# Reading a nanobody interface on a Solobacterium PTS EIIA protein

The surface this nanobody covers combines neighboring loops, a little strand and a helix bearing both hydrophobic side chains and lysines. It belongs to a PTS EIIA type-4 domain-containing protein from Solobacterium. All structures here are models, so every effect on binding is a prediction, not a measurement.

Target sequence: MIPILIATHGGLAKAYFETAELLAGSITDVYTIGLYHEDSVDEFANSIEKIITDNEHLLIFVDILGGSPCISVAKNIKKGLDCECIVGINLPLFLEALTSRGSLQSARQLKEIILEFKDESILDLKKL

Starting nanobody: DVQLVESGGGLVQAGGSLRLSCAASGFTSGIYLMYWGRQAPGKGREWVSGIESIAGGTAYASSVKGRFTISRDNAKNTLYLQMNNLKPEDTALYYCVKDFLDLDDDDDDFDAYEYWGQGTQVTVSS

Predicted complex (target, then binder):
Amino acid sequence: MIPILIATHGGLAKAYFETAELLAGSITDVYTIGLYHEDSVDEFANSIEKIITDNEHLLIFVDILGGSPCISVAKNIKKGLDCECIVGINLPLFLEALTSRGSLQSARQLKEIILEFKDESILDLKKL
Amino acid sequence: DVQLVESGGGLVQAGGSLRLSCAASGFTSGIYLMYWGRQAPGKGREWVSGIESIAGGTAYASSVKGRFTISRDNAKNTLYLQMNNLKPEDTALYYCVKDFLDLDDDDDDFDAYEYWGQGTQVTVSS
């Protein structure tokens, strides 16, 4: 099972996990971490590093480009740690990751599938 | 190429205020995170406050929340820390750090850099 980490500001990561459990039932091999106002960015980055090192084939979602979660993951990748990261998350993308990961061998394969799906995940209702 | 220079430290009485500056030079525009840390004599480094380039999101350690305010002036390429109601336990060497992402790398990849200032001393007398 390809593990997934959601790393965001505030409670957003936990909300994605809880909402996915509401819709799809019990979920395993998913980690969430949120950065709050009083949290040290250095300690946040170290926590991400531990999750990366403890989990082979980790796929990471971060909330926004250039936010602390994004930069924290980028630093670990440049240290040579092996993981894949998608910048940006919505509920359809996360649900697609959960349904597709069981049939795949690597986080890279899963990332590619999710990125191919992204244009179908946010639509103009009036153009359907 | 990037240099970070802190200033504004000094000796102040408890309850007083100081404003620290971190001037960045050699800087290109991009995605970055900047923060203030501090180190008291004989103690480890403590993260104090940070600010993101995107949306200006700010964060504070619980020990300084409500007393310190981080801000930046993009035109001057300068990070500030306004420190109010200073306490003797705030005595430390204060330094700024910048994490920078370079998205225009030729390697079809990104680079990440971490820059450190030398620090400015803040001493709060009782």

Numbering runs sequentially along each chain, without an antibody numbering scheme. Initially, CDR1 and CDR2 lie against the target's 65–68 stretch, CDR2 and the framework meet its 37–42 stretch, and CDR3 covers its helix from I71 to K78. Mutations are always in the nanobody. Each variant is compared with the working design, the best so far.

## L33E, S53G, A112S

What happens when each CDR receives a mutation?

Result: The variant underperforms in silico, and its pose is uncertain. L33 had packed on target V41 and A112 on target K78, while S53 had no steady contact. Placing a charge beside a hydrophobic valine may be costly, though no mutation is isolated.

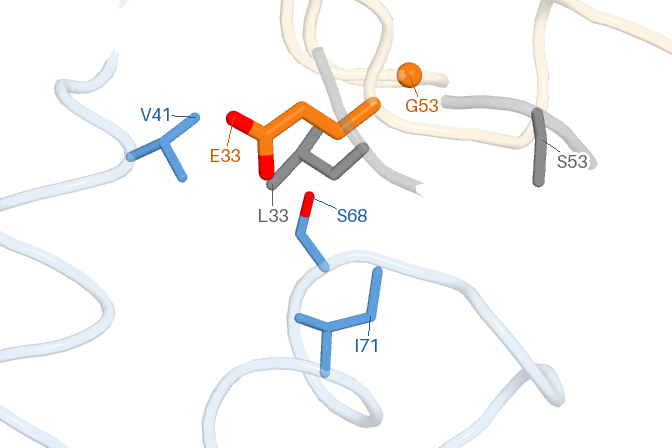
L33E and S53G are shown near target V41, S68 and I71, with old side chains gray, new ones orange and target residues blue. Dashes in these pictures mark polar contacts in a single prediction; the description keeps to bonds found in a majority of the models.

## Y32V

How does a valine fare in place of this CDR1 tyrosine?

Result: It ranks worse, with no reliable pose. Y32 only grazed target G66 and I71, so its contacts explain little. The ring may instead support the loop's shape.

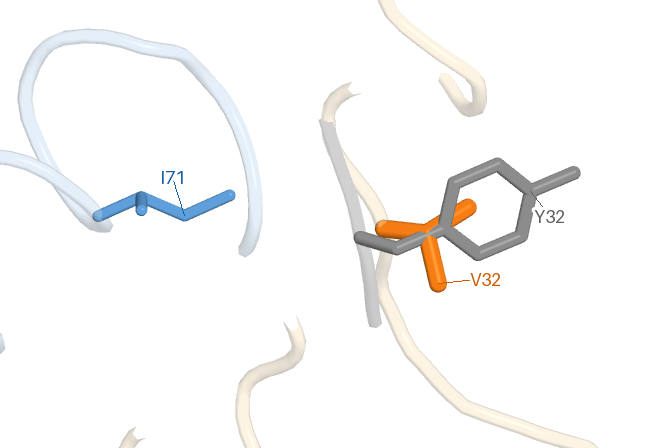
Y32V is shown beside target I71.

## I31H, E52T, A59Y

What follows from a histidine in CDR1 and two CDR2 replacements?

Result: The predicted effect is strongly negative, and no convincing pose emerges. I31 had packed on target L65 and G66, and A59 brushed target H37. E52 hydrogen-bonded to target H9 and S68, including the serine's backbone. Threonine is probably too short for that network, although the other mutations may contribute.

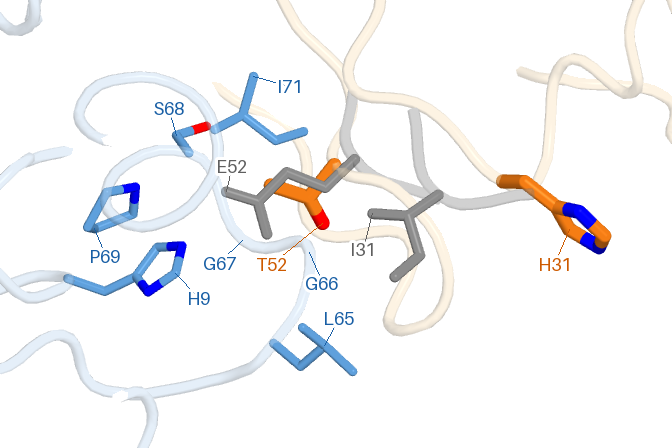
E52T and I31H are shown near target H9, L65, G66 and S68, with the variant laid onto the earlier pose.

## L33Y, I54V, D109Q

What if position 33 grows, 54 shrinks and 109 loses its charge?

Result: The ranking is about the same, and the working design stays. Y33 still packs on target V41, and V54 on target G66. In CDR3, Q109 gives up the salt bridge to target K78, suggesting that this pairing is dispensable or its loss is offset.

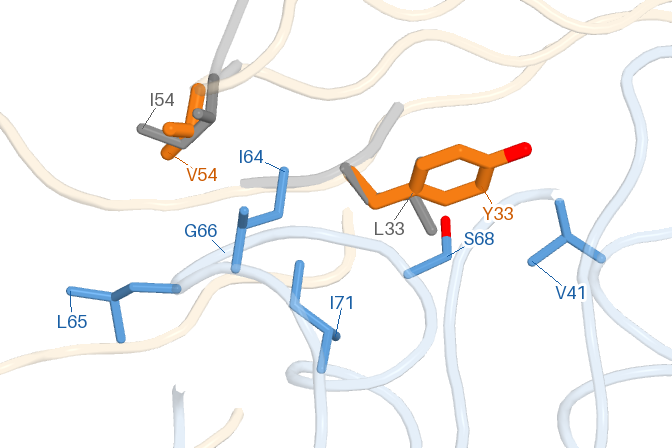
L33Y and I54V are shown with target V41, L65, G66 and I71.

## L33V, I54V, A112F

How do valines in CDR1 and CDR2 combine with a phenylalanine in CDR3?

Result: This variant outperforms in silico and becomes the working design. Where A112 reached only target K78, F112 spreads over I71, A74, K75 and K78. V33 trades target V41 for I71, and V54 stays on target G66.

A ring suits this helix because lysine stems offer nonpolar surface too. That coverage may outweigh the lost D111 salt bridge to target K78 and the reduced packing by D99 and L101, but the mutations share the credit.

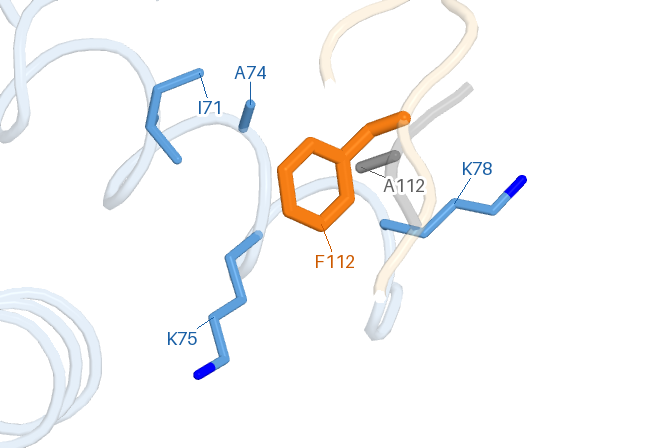
A112F is shown against target I71, A74, K75 and K78.

## A59P

What does proline do at this CDR2 position?

Result: The predicted effect is neutral, so alanine stays. Packing shifts from target H37 to V41, apparently an even exchange.

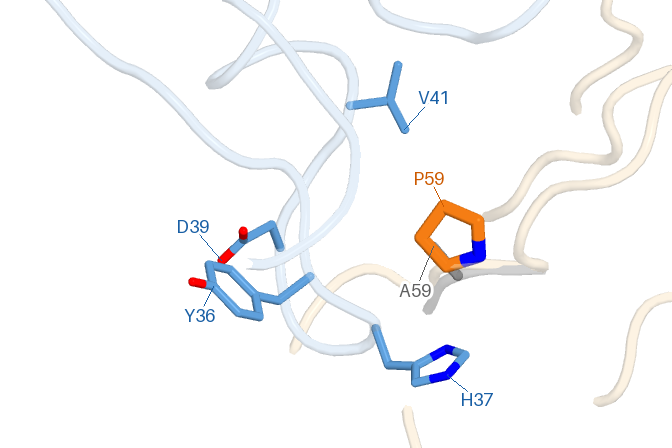
A59P is shown near target H37, D39 and V41.

## Y35F, D99S, E114L

What comes of removing a CDR1 hydroxyl and two CDR3 charges?

Result: The combination is predicted to destabilize the complex severely, leaving the pose unresolved. D99 and E114 both formed salt bridges with target K75, while Y35 only skimmed target D42. Stripping the lysine of its acidic partners is a plausible cause.

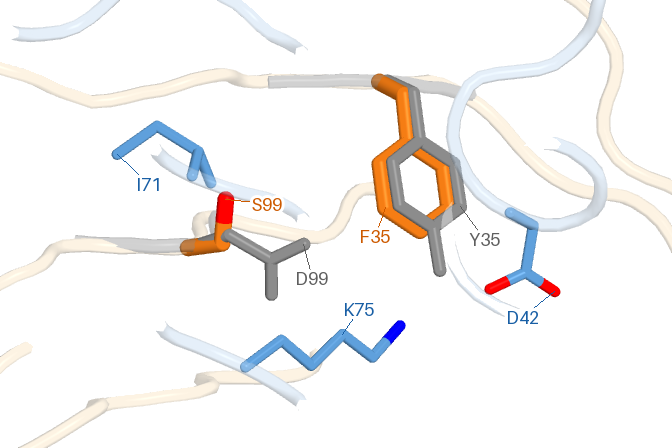
D99S and Y35F are shown near target D42, I71 and K75, with the variant laid onto the earlier pose.

## I31D, L101E, F112V

How do acids in CDR1 and CDR3 fare alongside a smaller residue 112?

Result: The variant ranks far worse and lacks a dependable pose. I31 had rested on target L65 and G66, L101 lightly touched target C70 and I71, and F112 covered the helix. Charging nonpolar contacts and removing the ring could each hurt.

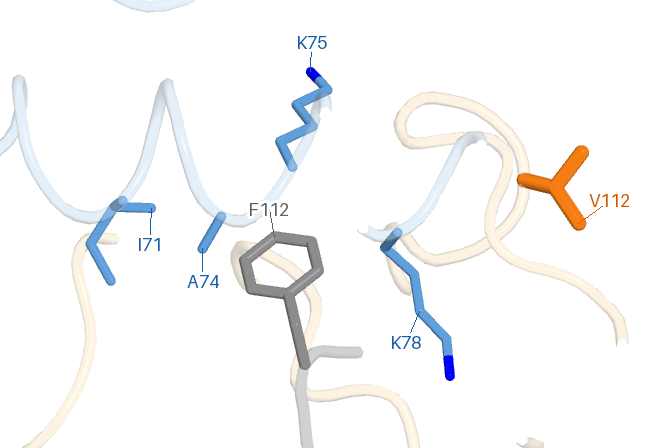
F112V is shown by target I71, A74, K75 and K78, with the variant laid onto the earlier pose.

## E52N, V54M, E114Y

What if two glutamates become neutral and a CDR2 valine lengthens?

Result: These mutations are predicted to diminish binding sharply, and the pose is uncertain. Asparagine may fall short of target H9 and S68, and tyrosine cannot reproduce E114's salt bridge to target K75. Methionine might also crowd target G66, where V54 packed.

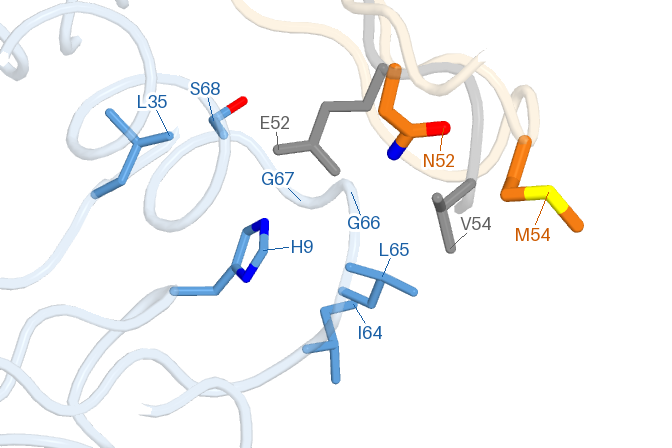
E52N and V54M are shown near target H9, G66 and S68, with the variant laid onto the earlier pose.

## A59V, D99Q, F112W

What is the effect of larger side chains in CDR2 and CDR3?

Result: The predicted effect is negative. V59 keeps its packing on target H37, but Q99 loses the salt bridge to target K75 and scarcely reaches I71. W112 retains target K75 and K78 while leaving I71 and A74, so the bigger ring seems to fit less closely.

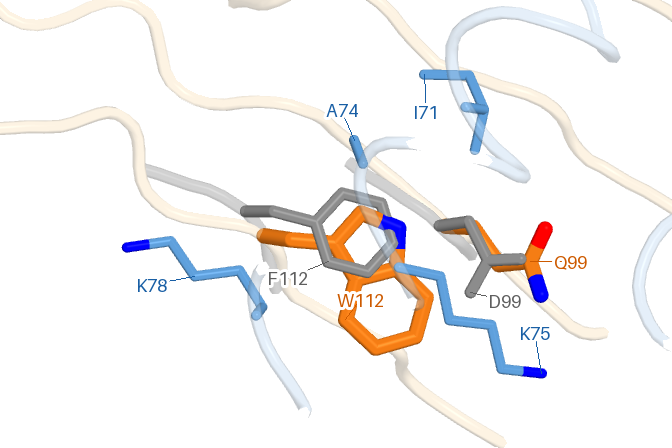
F112W and D99Q are shown with target I71, A74, K75 and K78.

## I31V

What does trimming one methyl group in CDR1 do?

Result: It is predicted to boost binding, and V31 joins the working design. Valine keeps the contact with target G66 but drops L65. The contacts alone do not explain the gain, though a compact side chain may sit more easily against this loop.

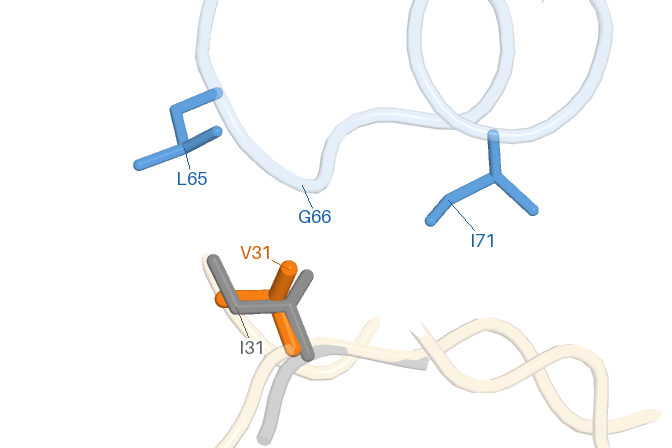
I31V is shown near target L65, G66 and I71.

## S53G, D105S, F110V

How does the design respond to smaller residues in CDR2 and CDR3?

Result: It underperforms badly in silico, with no trustworthy pose. F110 had packed on target A74, I77 and K78, S53 grazed target G66, and D105 had no steady partner. Altered packing or loop shape could be responsible, and these mutations cannot be separated here.

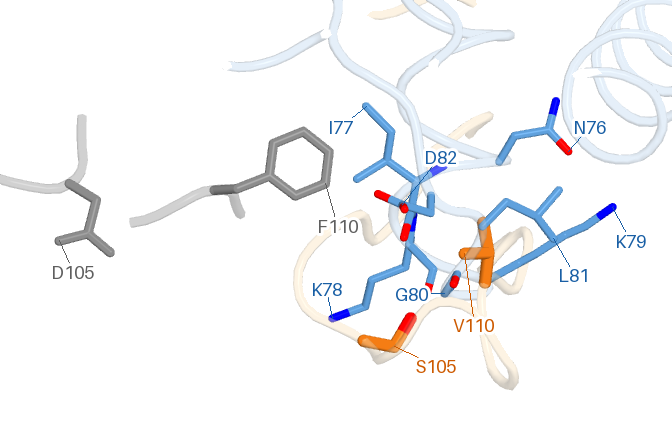
F110V and D105S are shown near target I77, K78 and K79, with the variant laid onto the earlier pose.

## E52T, V54S, T58I

What happens when the mutations all fall in CDR2?

Result: The variant ranks far worse. T52 loses the hydrogen bonds to target H9 and S68, and I58 loses the backbone hydrogen bond to target H37. S54 gains hydrogen bonds to the backbone of target L65 and G66, but these apparently cannot compensate.

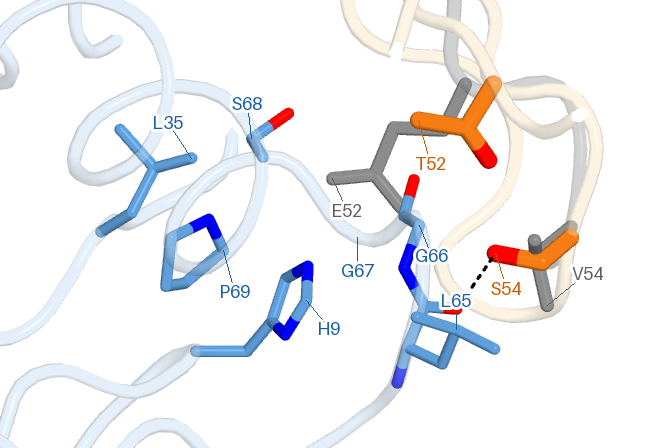
E52T and V54S are shown with target H9, L65, G66 and S68.

## V54I, F110Y, F112Y

What do hydroxyls on the CDR3 rings do, with isoleucine restored in CDR2?

Result: The set is predicted to destabilize the complex. I54 still packs on target G66. Y110 adds hydrogen bonds to the backbone of target A74 and K78, while Y112 loses target I71. The new bonds may not repay the cost of drawing hydroxyls out of water.

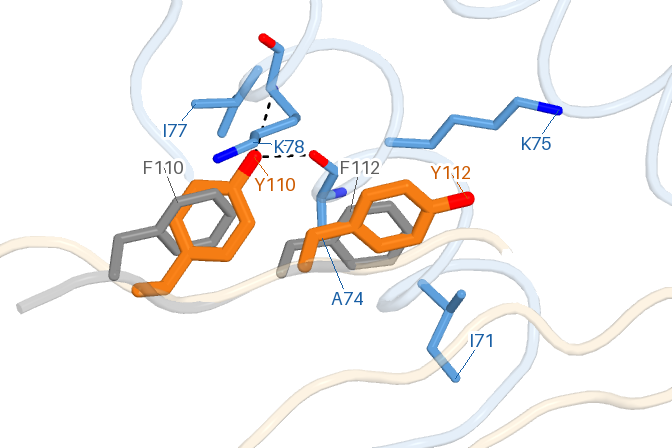
F112Y and F110Y are shown against target I71, A74, K75, I77 and K78.

## Y35K, S53T, A59P

How does a CDR1 lysine fare with threonine and proline in CDR2?

Result: The variant underperforms in silico. In the working design Y35 hydrogen-bonds to target D42, whereas K35 sits near the like charge of target K75. T53 has no steady contact, and P59 only brushes the target's H37 loop. Since proline alone was neutral earlier, repulsion is a likely contributor, despite new packing by W47 and L103.

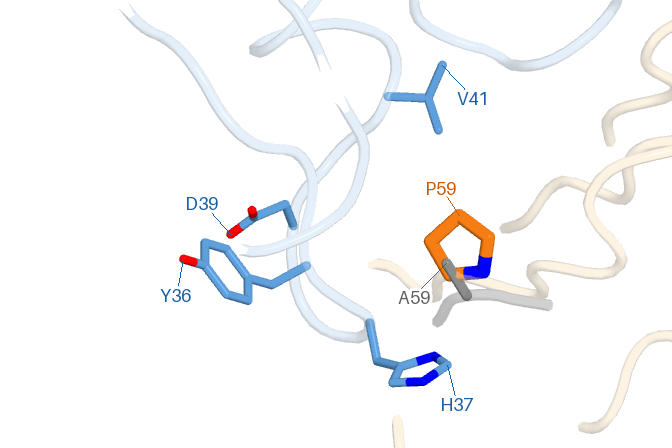
A59P is shown near target Y36, H37, D39 and V41.

## V33S, A59L, L103I

What follows from serine in CDR1, leucine in CDR2 and isoleucine in CDR3?

Result: The predicted effect is negative. V33 packed on target S68 and I71, but S33 hardly reaches I71. L59 still meets target H37, I103 remains marginal at target L65, and framework W47 exchanges target D39 for D42. Lost nonpolar packing at 33 offers one explanation.

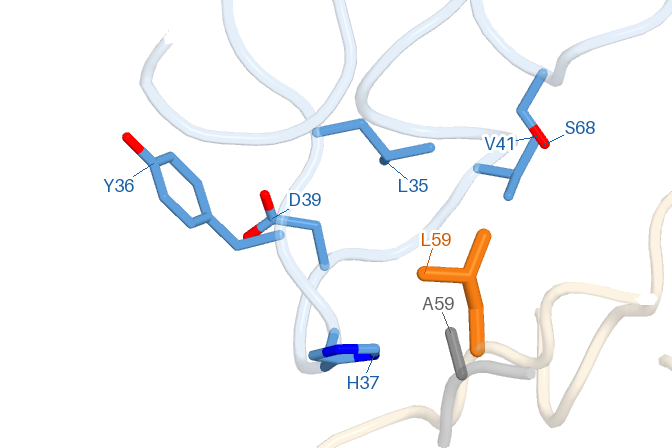
A59L is shown near target H37, D39 and V41.

## M34E, A59G, F110V

How does a CDR1 glutamate combine with smaller residues in CDR2 and CDR3?

Result: The variant is predicted to stabilize the complex and becomes the working design. Like M34, E34 has no steady target contact, and G59 only grazes target H37. V110 keeps target A74 and I77 while releasing K78.

Elsewhere, L101 gains packing on target I71 and A74, and L103 on target L65, while F112 leaves I71. CDR3 may have settled differently, though no single mutation can be credited. F110V also appeared in a much poorer variant, so its effect should not be judged from either combination alone.

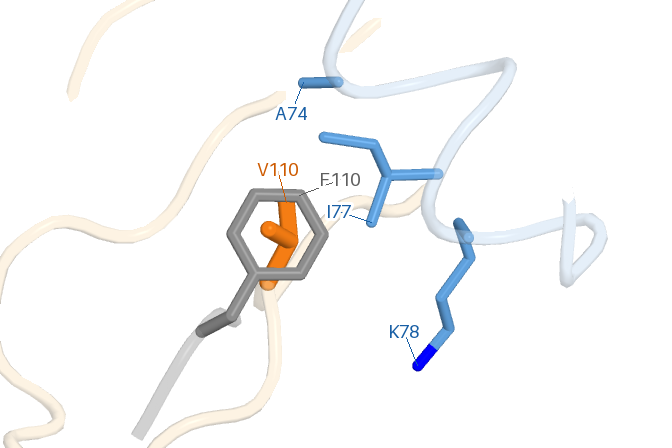
F110V is shown with target A74, I77 and K78.

## The resulting design

The best design carries I31V, L33V, M34E, I54V, A59G, F110V and A112F. It ranks far better than the start, and its predicted interface is moderately confident.

Final sequence: DVQLVESGGGLVQAGGSLRLSCAASGFTSGVYVEYWGRQAPGKGREWVSGIESVAGGTGYASSVKGRFTISRDNAKNTLYLQMNNLKPEDTALYYCVKDFLDLDDDDDDVDFYEYWGQGTQVTVSS

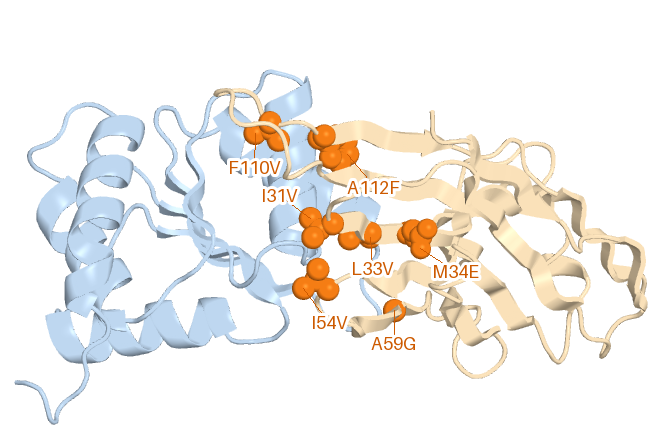
The final complex is shown with the target pale blue, the binder pale orange and side chains that differ from the start as orange spheres.

## What this target wants from a binder

At the target's loops and nearby strand, the predictions favor keeping binder E52 to hydrogen-bond with target H9 and S68. Every variant replacing it ranks far worse, though each carries other mutations. Binder T58 and Y60 hold target H37 through their backbones, while W47 covers target D39 to V41. Compact valines suit binder positions 31 and 54 against target G66, and position 33 against target S68 and I71.

Along the helix, the predictions favor nonpolar side chains: binder L101 on target I71 and A74, V110 on A74 and I77, and F112 on A74, K75 and K78. Target K75 appears to want an acidic partner, supplied by binder E114, while salt bridges to target K78 seem less important.

The modeled outcomes argue against positive charge near target K75, acids on nonpolar contacts, large residues at binder position 59 and replacing Y32 with valine. Apart from Y32V, these cautions rest on combined mutations and remain inferences.